The target was the protein component of ribonuclease P from Actinomycetota, part of the enzyme that trims precursor tRNAs. The site was a largely helical surface rich in arginine, bordered by loops and strands, and the binder was an antibody Fv.

Target sequence: MIGRIPRRVGFAPFRASRVVRESSLSLRLVTDPAAGGVRVAFSTPKRIGSAVERNRTRRRLRELMRARAERLPHGWYLLQADVGSVDNDWGQLGTTLDRALERALRVSAKPVDATIHETASPV

Starting Fv: VH: EVQLVESGPGLVQPSQSLSITCTVSGFSLSSYSIHWVRQSPGKGLEWLGVIYANGSASYNAAFISRLSITKDNSKSQVFFKMNSLQPNDTAVYYCDREDQEYYYIDYWGQGTLVTVSA VL: DVLMTQSPLSLPVSLGDQASISCRSSQTLLASDGSDYLEWYLQKPGQSPKLLIYKASNRGYGVPDRFSGSGSGTDFTLKISRVEAEDLGVYYCFQSLFLTKTFGGGTKLEIK

Folding the sequences together gives this model.
Amino acid sequence: MIGRIPRRVGFAPFRASRVVRESSLSLRLVTDPAAGGVRVAFSTPKRIGSAVERNRTRRRLRELMRARAERLPHGWYLLQADVGSVDNDWGQLGTTLDRALERALRVSAKPVDATIHETASPV
Amino acid sequence: EVQLVESGPGLVQPSQSLSITCTVSGFSLSSYSIHWVRQSPGKGLEWLGVIYANGSASYNAAFISRLSITKDNSKSQVFFKMNSLQPNDTAVYYCDREDQEYYYIDYWGQGTLVTVSA
Amino acid sequence: DVLMTQSPLSLPVSLGDQASISCRSSQTLLASDGSDYLEWYLQKPGQSPKLLIYKASNRGYGVPDRFSGSGSGTDFTLKISRVEAEDLGVYYCFQSLFLTKTFGGGTKLEIK
């Protein structure tokens, strides 16, 4: 079972998170037992397609996350559909989500010190 | 000298729970993810789950209903618990360390044999 | 879940022969970072498995250069240019890209 991110929480958990980009999906993940479950927000920006296409994609992503929730850690998940996602079939979307989840779990698990300079490296 | 040592009960009765403790040395559990893998004659190597450095866990879909992985960083111990064992759960159980950079399993425990009575 | 199929199941060789082991995945293991998340492990008799190859083609620390990995996507090959007695055992491929990780069924390298 997945839950919604409460309005009072908003997007604050994601401020220091890193984005994982995997093909037609982007994911931010912050593990937190205090979330009380797998709490998901879905983003389907206008650039990916029509309102009908965006709504269908959001519904498919919700169902794919629901199917995975029991094996995922509690926390905050921001799942964004990117260009190309509306053209993925169910299998492609599920495969892409699994890759995004695994990479995000590894990224969120790293010690903060190990991850702090990816964008600020000396040239 | 990185080491992982599994300590389990050896023999388990059908329908009982299995508890295995993995004790690690030579590294910090707060910095490394630990995988659990088992090996049986019928199924070879099976990946069971992982506990990440930050204490979150992920599981093989086939085992999620009966498997729990937790740890205590201060004791350098990882705890594996699996419920409702049956004879086909007889296997050697391993705890394994994941490399921080490339995510392959770089160190394996010696394994502990768990036999479930027929 | 991702199915990993190895062939052959058993590979009898003479010492000094070249050996070639195949691994096929039911889904591409090539991630958007450009890496294939495919490893090879060797389990010698009476021992725990040990890493040989990571990211499809990179030798692990201390692994002899007679071992080479190749392939990308769904088809992968491990080659041993000149088999030595210490190379005998069971070889496993492993994918670590998906949420549930999976091993291949193993290939036993043994003396003719």

All structures and binding effects described here were predicted by computer, and none was measured. Numbering runs sequentially along each chain, and each mutant was built on the current lead and compared with it.

The first mutant changed N to F at VH position 54, in CDR-H2. The asparagine hydrogen-bonded to target T31 and the S108 backbone, and lay against A109. This substitution was predicted to yield a far looser binder. The mutant could not be placed reliably, possibly because phenylalanine is bulkier and its ring cannot make those bonds.

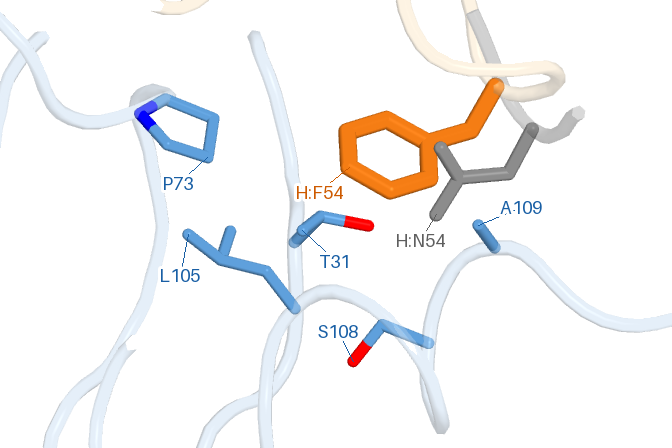
VH N54F near target T31, S108 and A109, with the old side chain gray, the new one orange and target residues blue. The close-ups each come from a single predicted structure, whose polar contacts are dashed; the text counts only contacts that most of the models share.

Next door, A to K at VH position 53 replaced an alanine that only grazed target A109. Following this substitution, the modelled complex was more stable, and the mutant became the current lead. The lysine hydrogen-bonded to the backbone of target R106, probably helped by its reach. Farther away, VL D33 gained a salt bridge to target R99 and VL L99 met target D98, although VH Y52 lost touch with target A109.

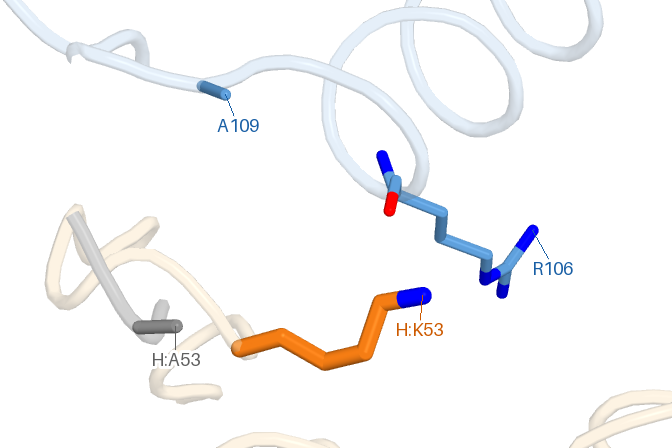
VH A53K near target R106 and A109.

S to L at VH position 56 was paired with Y to F at VH position 103, in CDR-H3. The serine rested against target T31 and P73, and the tyrosine against R106. The predicted binding outlook was strongly negative. Leucine additionally reached target L105, but the pose shifted, breaking the hydrogen bonds from VH N54 to target T31 and from VH S58 to the target R71 backbone. Crowding by leucine was a plausible cause, though the missing tyrosine hydroxyl could have contributed.

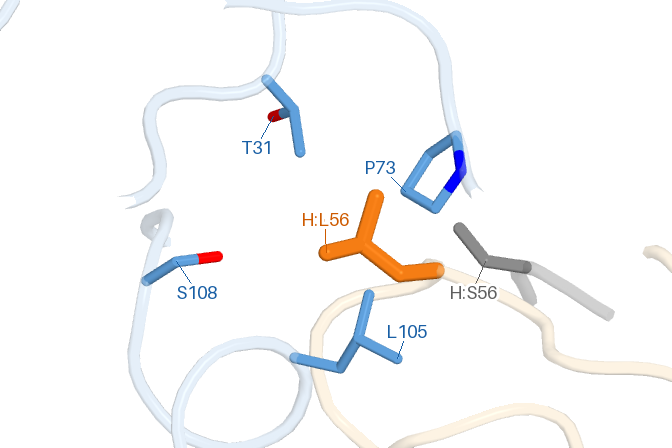
VH S56L near target T31, P73 and L105.

Another mutant combined Y to W at VH position 59 with L to A at VL position 99, in CDR-L3. The tyrosine brushed target R71, while the leucine nestled among target R68, L72, D98 and L101, its backbone bonded to D98. This binder was expected to underperform the current lead. Tryptophan leaned on R71, but alanine touched only D98, and the Fv shifted, drawing VH A61 off R71. Lost hydrophobic packing may have outweighed the new ring contact.

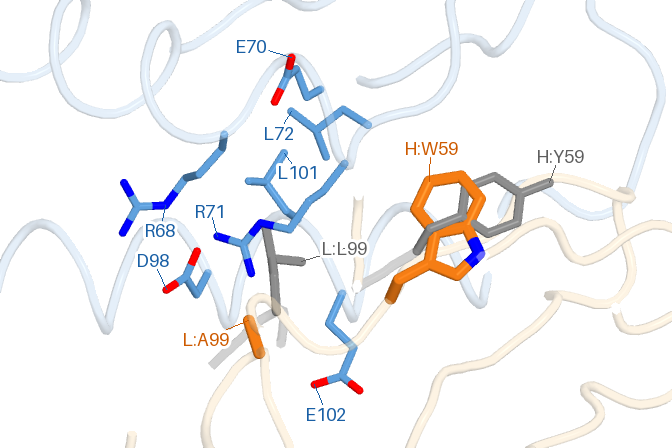
VL L99A and VH Y59W near target R68, R71, L72, D98 and L101.

In CDR-L1, L to N at VL position 30 came with D to W at VL position 33. The leucine had no lasting target contact, whereas the aspartate paired with target R99. Together they gave a much looser binder in the prediction, with no dependable placement. Losing the salt bridge was a likely factor, but neither substitution was tested alone.

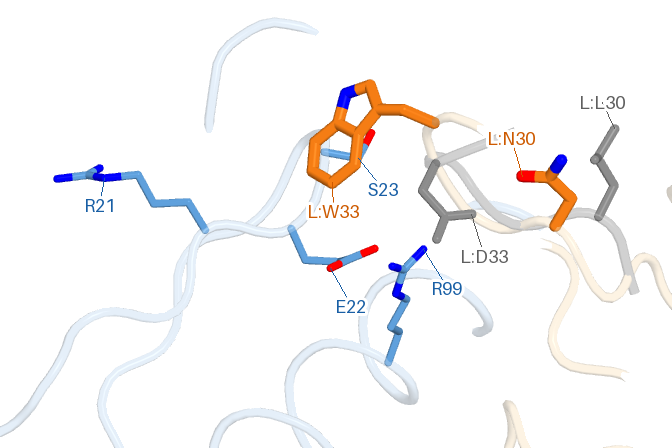
VL D33W and L30N near target E22 and R99.

Y to W at VH position 52 and S to D at VH position 58 altered a ring lying against target L105 and R106 and a serine bonded to the target R71 backbone. Afterward, the computed complex was far less stable, and its geometry was uncertain. The larger ring may not have fitted, and aspartate cannot donate a hydrogen bond as serine can.

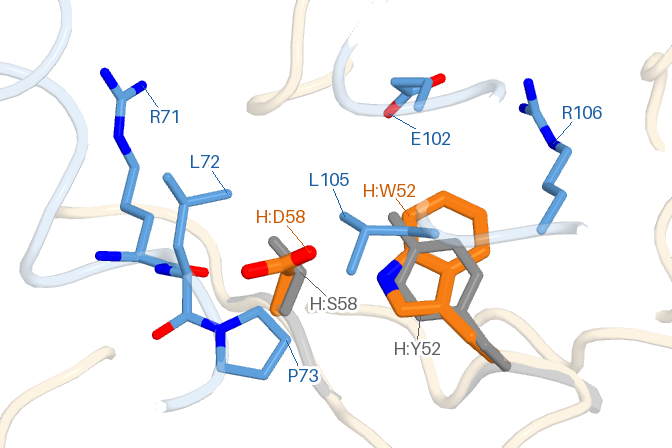
VH Y52W and S58D, laid onto the earlier pose, near target R71, L105 and R106.

Y to F at VH position 103, beside target R106, was then combined with L to M at VL position 99, amid target R68, L72, D98 and L101. The computed outlook for binding was very poor, and no convincing arrangement emerged. Even conservative changes remove something, here a hydroxyl and a branched shape. Both mutants containing VH F103 fared badly, but each carried a second substitution.

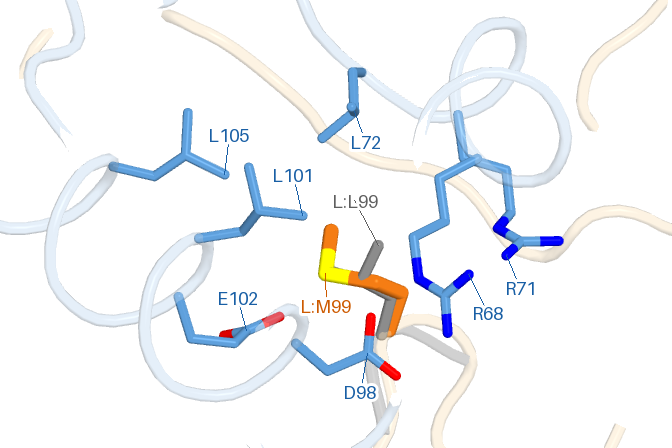
VL L99M near target R68, L72, D98 and L101.

E to W at VH position 98 was tried with F to S at VL position 98. The glutamate formed a salt bridge with target R106, and the phenylalanine only skimmed target T95, D98 and E102. This binder was predicted to fall far short of the current lead. Its position was unresolved, and replacing the arginine's charge partner with a bulky ring seemed the likelier cause.

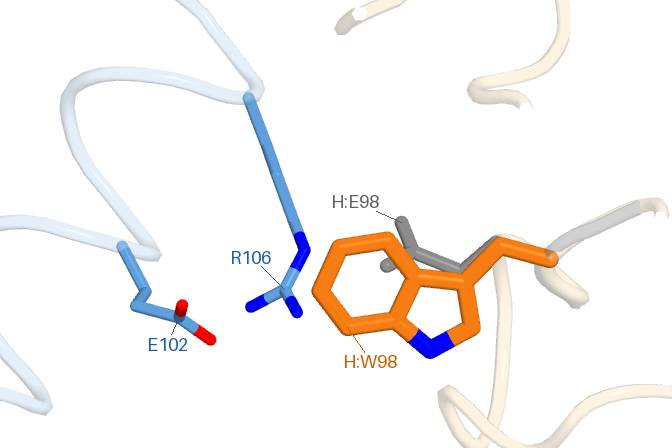
VH E98W, laid onto the earlier pose, near target E102 and R106.

In CDR-L3, L to W at VL position 97 accompanied T to Y at VL position 100. The leucine sat against target T95 and R99, and the threonine hydrogen-bonded to R71. The pair yielded much weaker predicted binding. No trustworthy pose was found, perhaps because one or both rings were too large for the space.

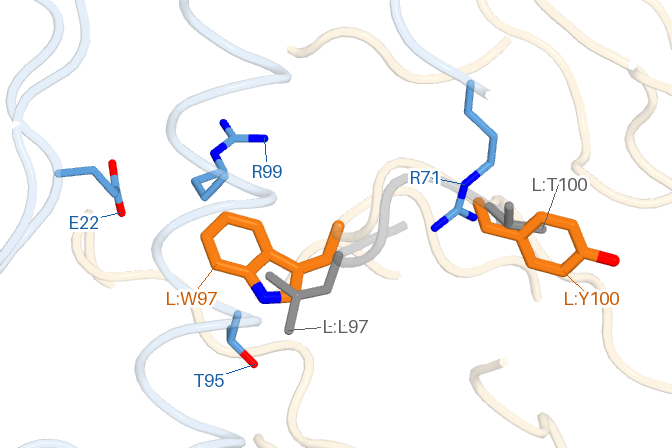
VL L97W and T100Y near target R71, T95 and R99.

F to Q at VL position 98, on its own, replaced the ring that skimmed target T95, D98 and E102. Following it, the predicted complex was more stable, and this mutant became the current lead. Glutamine hydrogen-bonded to T95, and VH Y52 gained a bond to E102, while VL L99 exchanged target R68 and L101 for R71. An amide probably suited this polar patch better than a loosely seated ring.

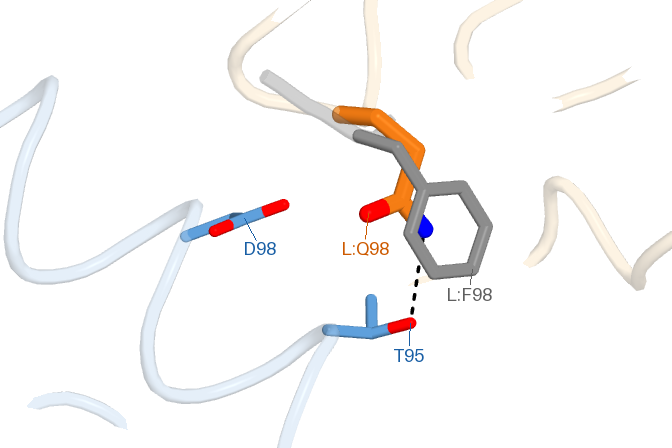
VL F98Q near target T95 and D98.

S to A at VH position 56 was joined by Y to K at VH position 59. The serine lay against target T31 and P73, and the tyrosine by now shared a backbone-to-backbone hydrogen bond with target R71. The modelled binding outlook was positive, so both substitutions were carried forward. Both positions kept their contacts, and VL L99 left R71. The contacts did not explain the gain, and neither substitution could be credited alone.

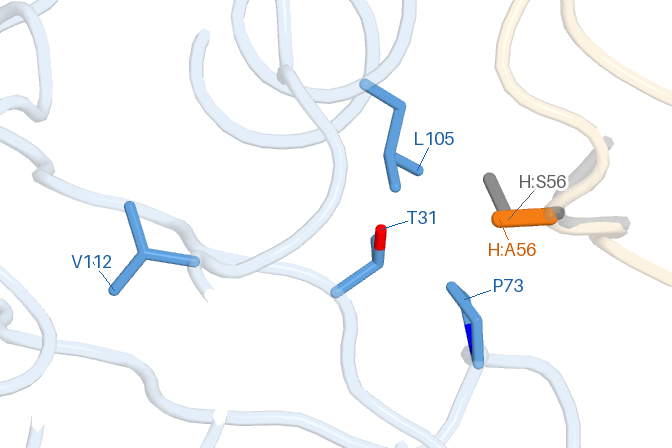
VH S56A near target T31 and P73.

K to Y at VH position 53 replaced the lysine, which at this stage barely reached target R106. The binder was predicted to underperform the current lead by a wide margin. Yet tyrosine bonded to the backbone of target R106, A109 and K110 and lay along the loop as far as P111. VH Y52 lost its packing against target E102, so the ring may have won its contacts by pulling the Fv away from that helix.

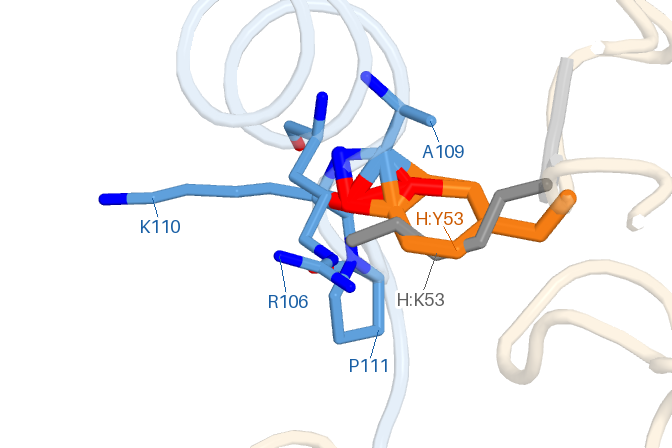
VH K53Y near target R106, A109, K110 and P111, with the old binder laid onto the new pose.

I to L at VH position 105 changed a CDR-H3 residue with no persistent target contact. It yielded a binder predicted to be about equivalent to the current lead and was not kept. Leucine also stayed clear of the target, which probably explained the indifference.

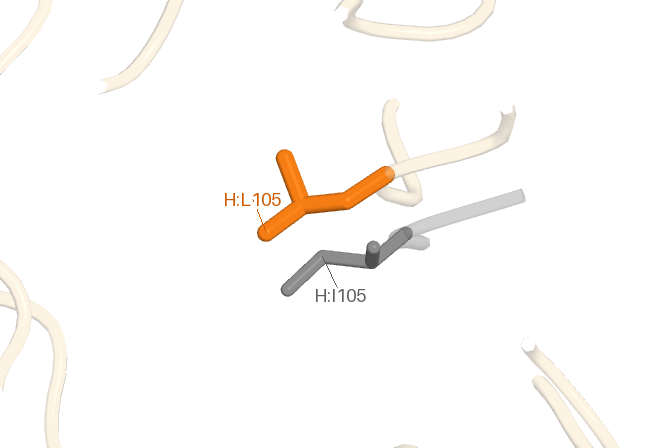
VH I105L, with no target residue close enough to be drawn.

K to W at VH position 59 replaced the residue whose backbone bonded to target R71. The modelled complex was about equally stable, and lysine stayed. Tryptophan traded that bond for packing against R71, which VL L99 also touched again. This tolerance suggested that the leucine's removal had caused the earlier setback with VH W59 and VL A99.

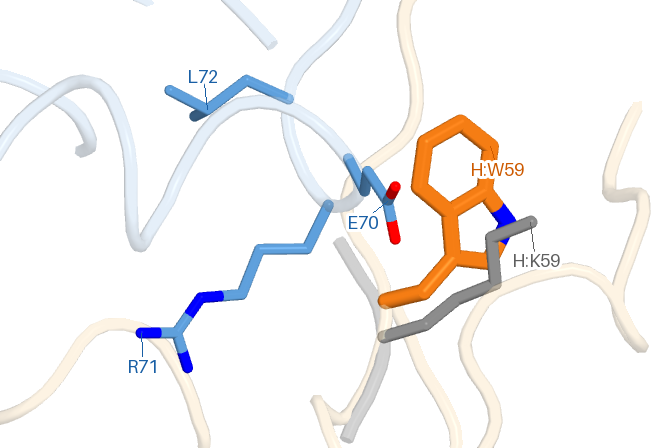
VH K59W near target E70, R71 and L72.

L to G at VL position 99 removed the side chain lying against target R68, L72 and D98. The predicted outlook for binding was sharply negative. Glycine scarcely touched target R71 and D98. Although VH N54 gained a bond to target S108, VH Y52 lost target E102 and VH S58 lost its bond to R71. The leucine probably helped seat both chains.

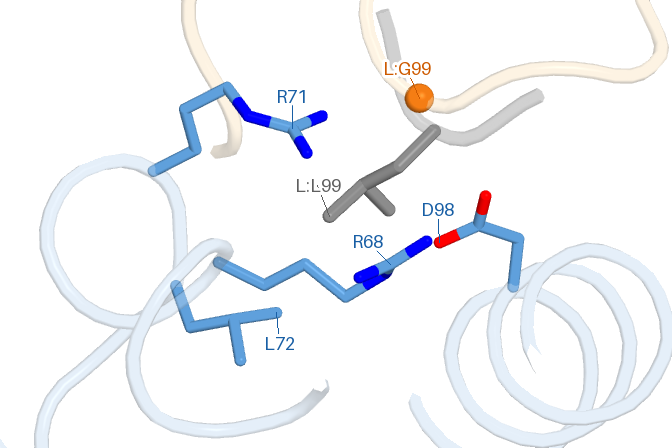
VL L99G near target R68, R71, L72 and D98.

The best design overall carried VH A53K, S56A and Y59K with VL F98Q. It was predicted to bind far better than the starting Fv, with a confidently modelled interface.

Final Fv: VH: EVQLVESGPGLVQPSQSLSITCTVSGFSLSSYSIHWVRQSPGKGLEWLGVIYKNGAASKNAAFISRLSITKDNSKSQVFFKMNSLQPNDTAVYYCDREDQEYYYIDYWGQGTLVTVSA VL: DVLMTQSPLSLPVSLGDQASISCRSSQTLLASDGSDYLEWYLQKPGQSPKLLIYKASNRGYGVPDRFSGSGSGTDFTLKISRVEAEDLGVYYCFQSLQLTKTFGGGTKLEIK

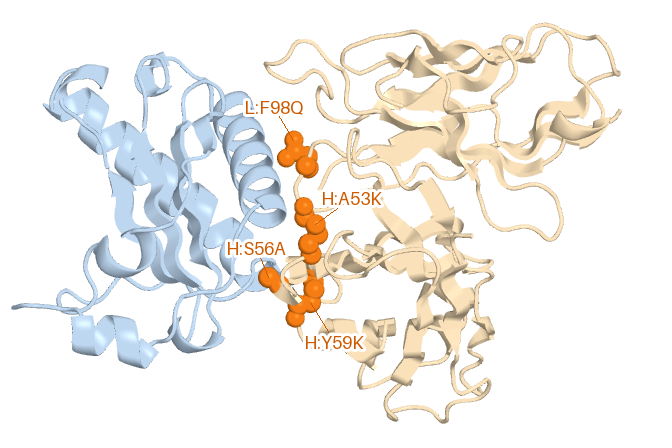
The whole final complex, with the target pale blue, the binder pale orange and side chains that differ from the start as orange spheres.

Against this target, the predictions favored leucine at VL 99 beside target L72, and tyrosines at VH 52 and 103 along the helix bearing target E102, L105 and R106. They favored complementary charges, with VH E98 meeting target R106, VL D33 meeting target R99 and VL K101 meeting target E102. Compact polar side chains supplied hydrogen bonds, VH N54 to target T31 and VH S58 and VL T100 to target R71. Flexible lysine suited VH 53, glutamine suited VL 98, and a small residue seemed best at VH 56, while VH 59 and 105 allowed some variation. The predictions argued against shrinking VL 99, placing rings at VH 53 or 54, and trading salt bridges or hydrogen bonds for bulk.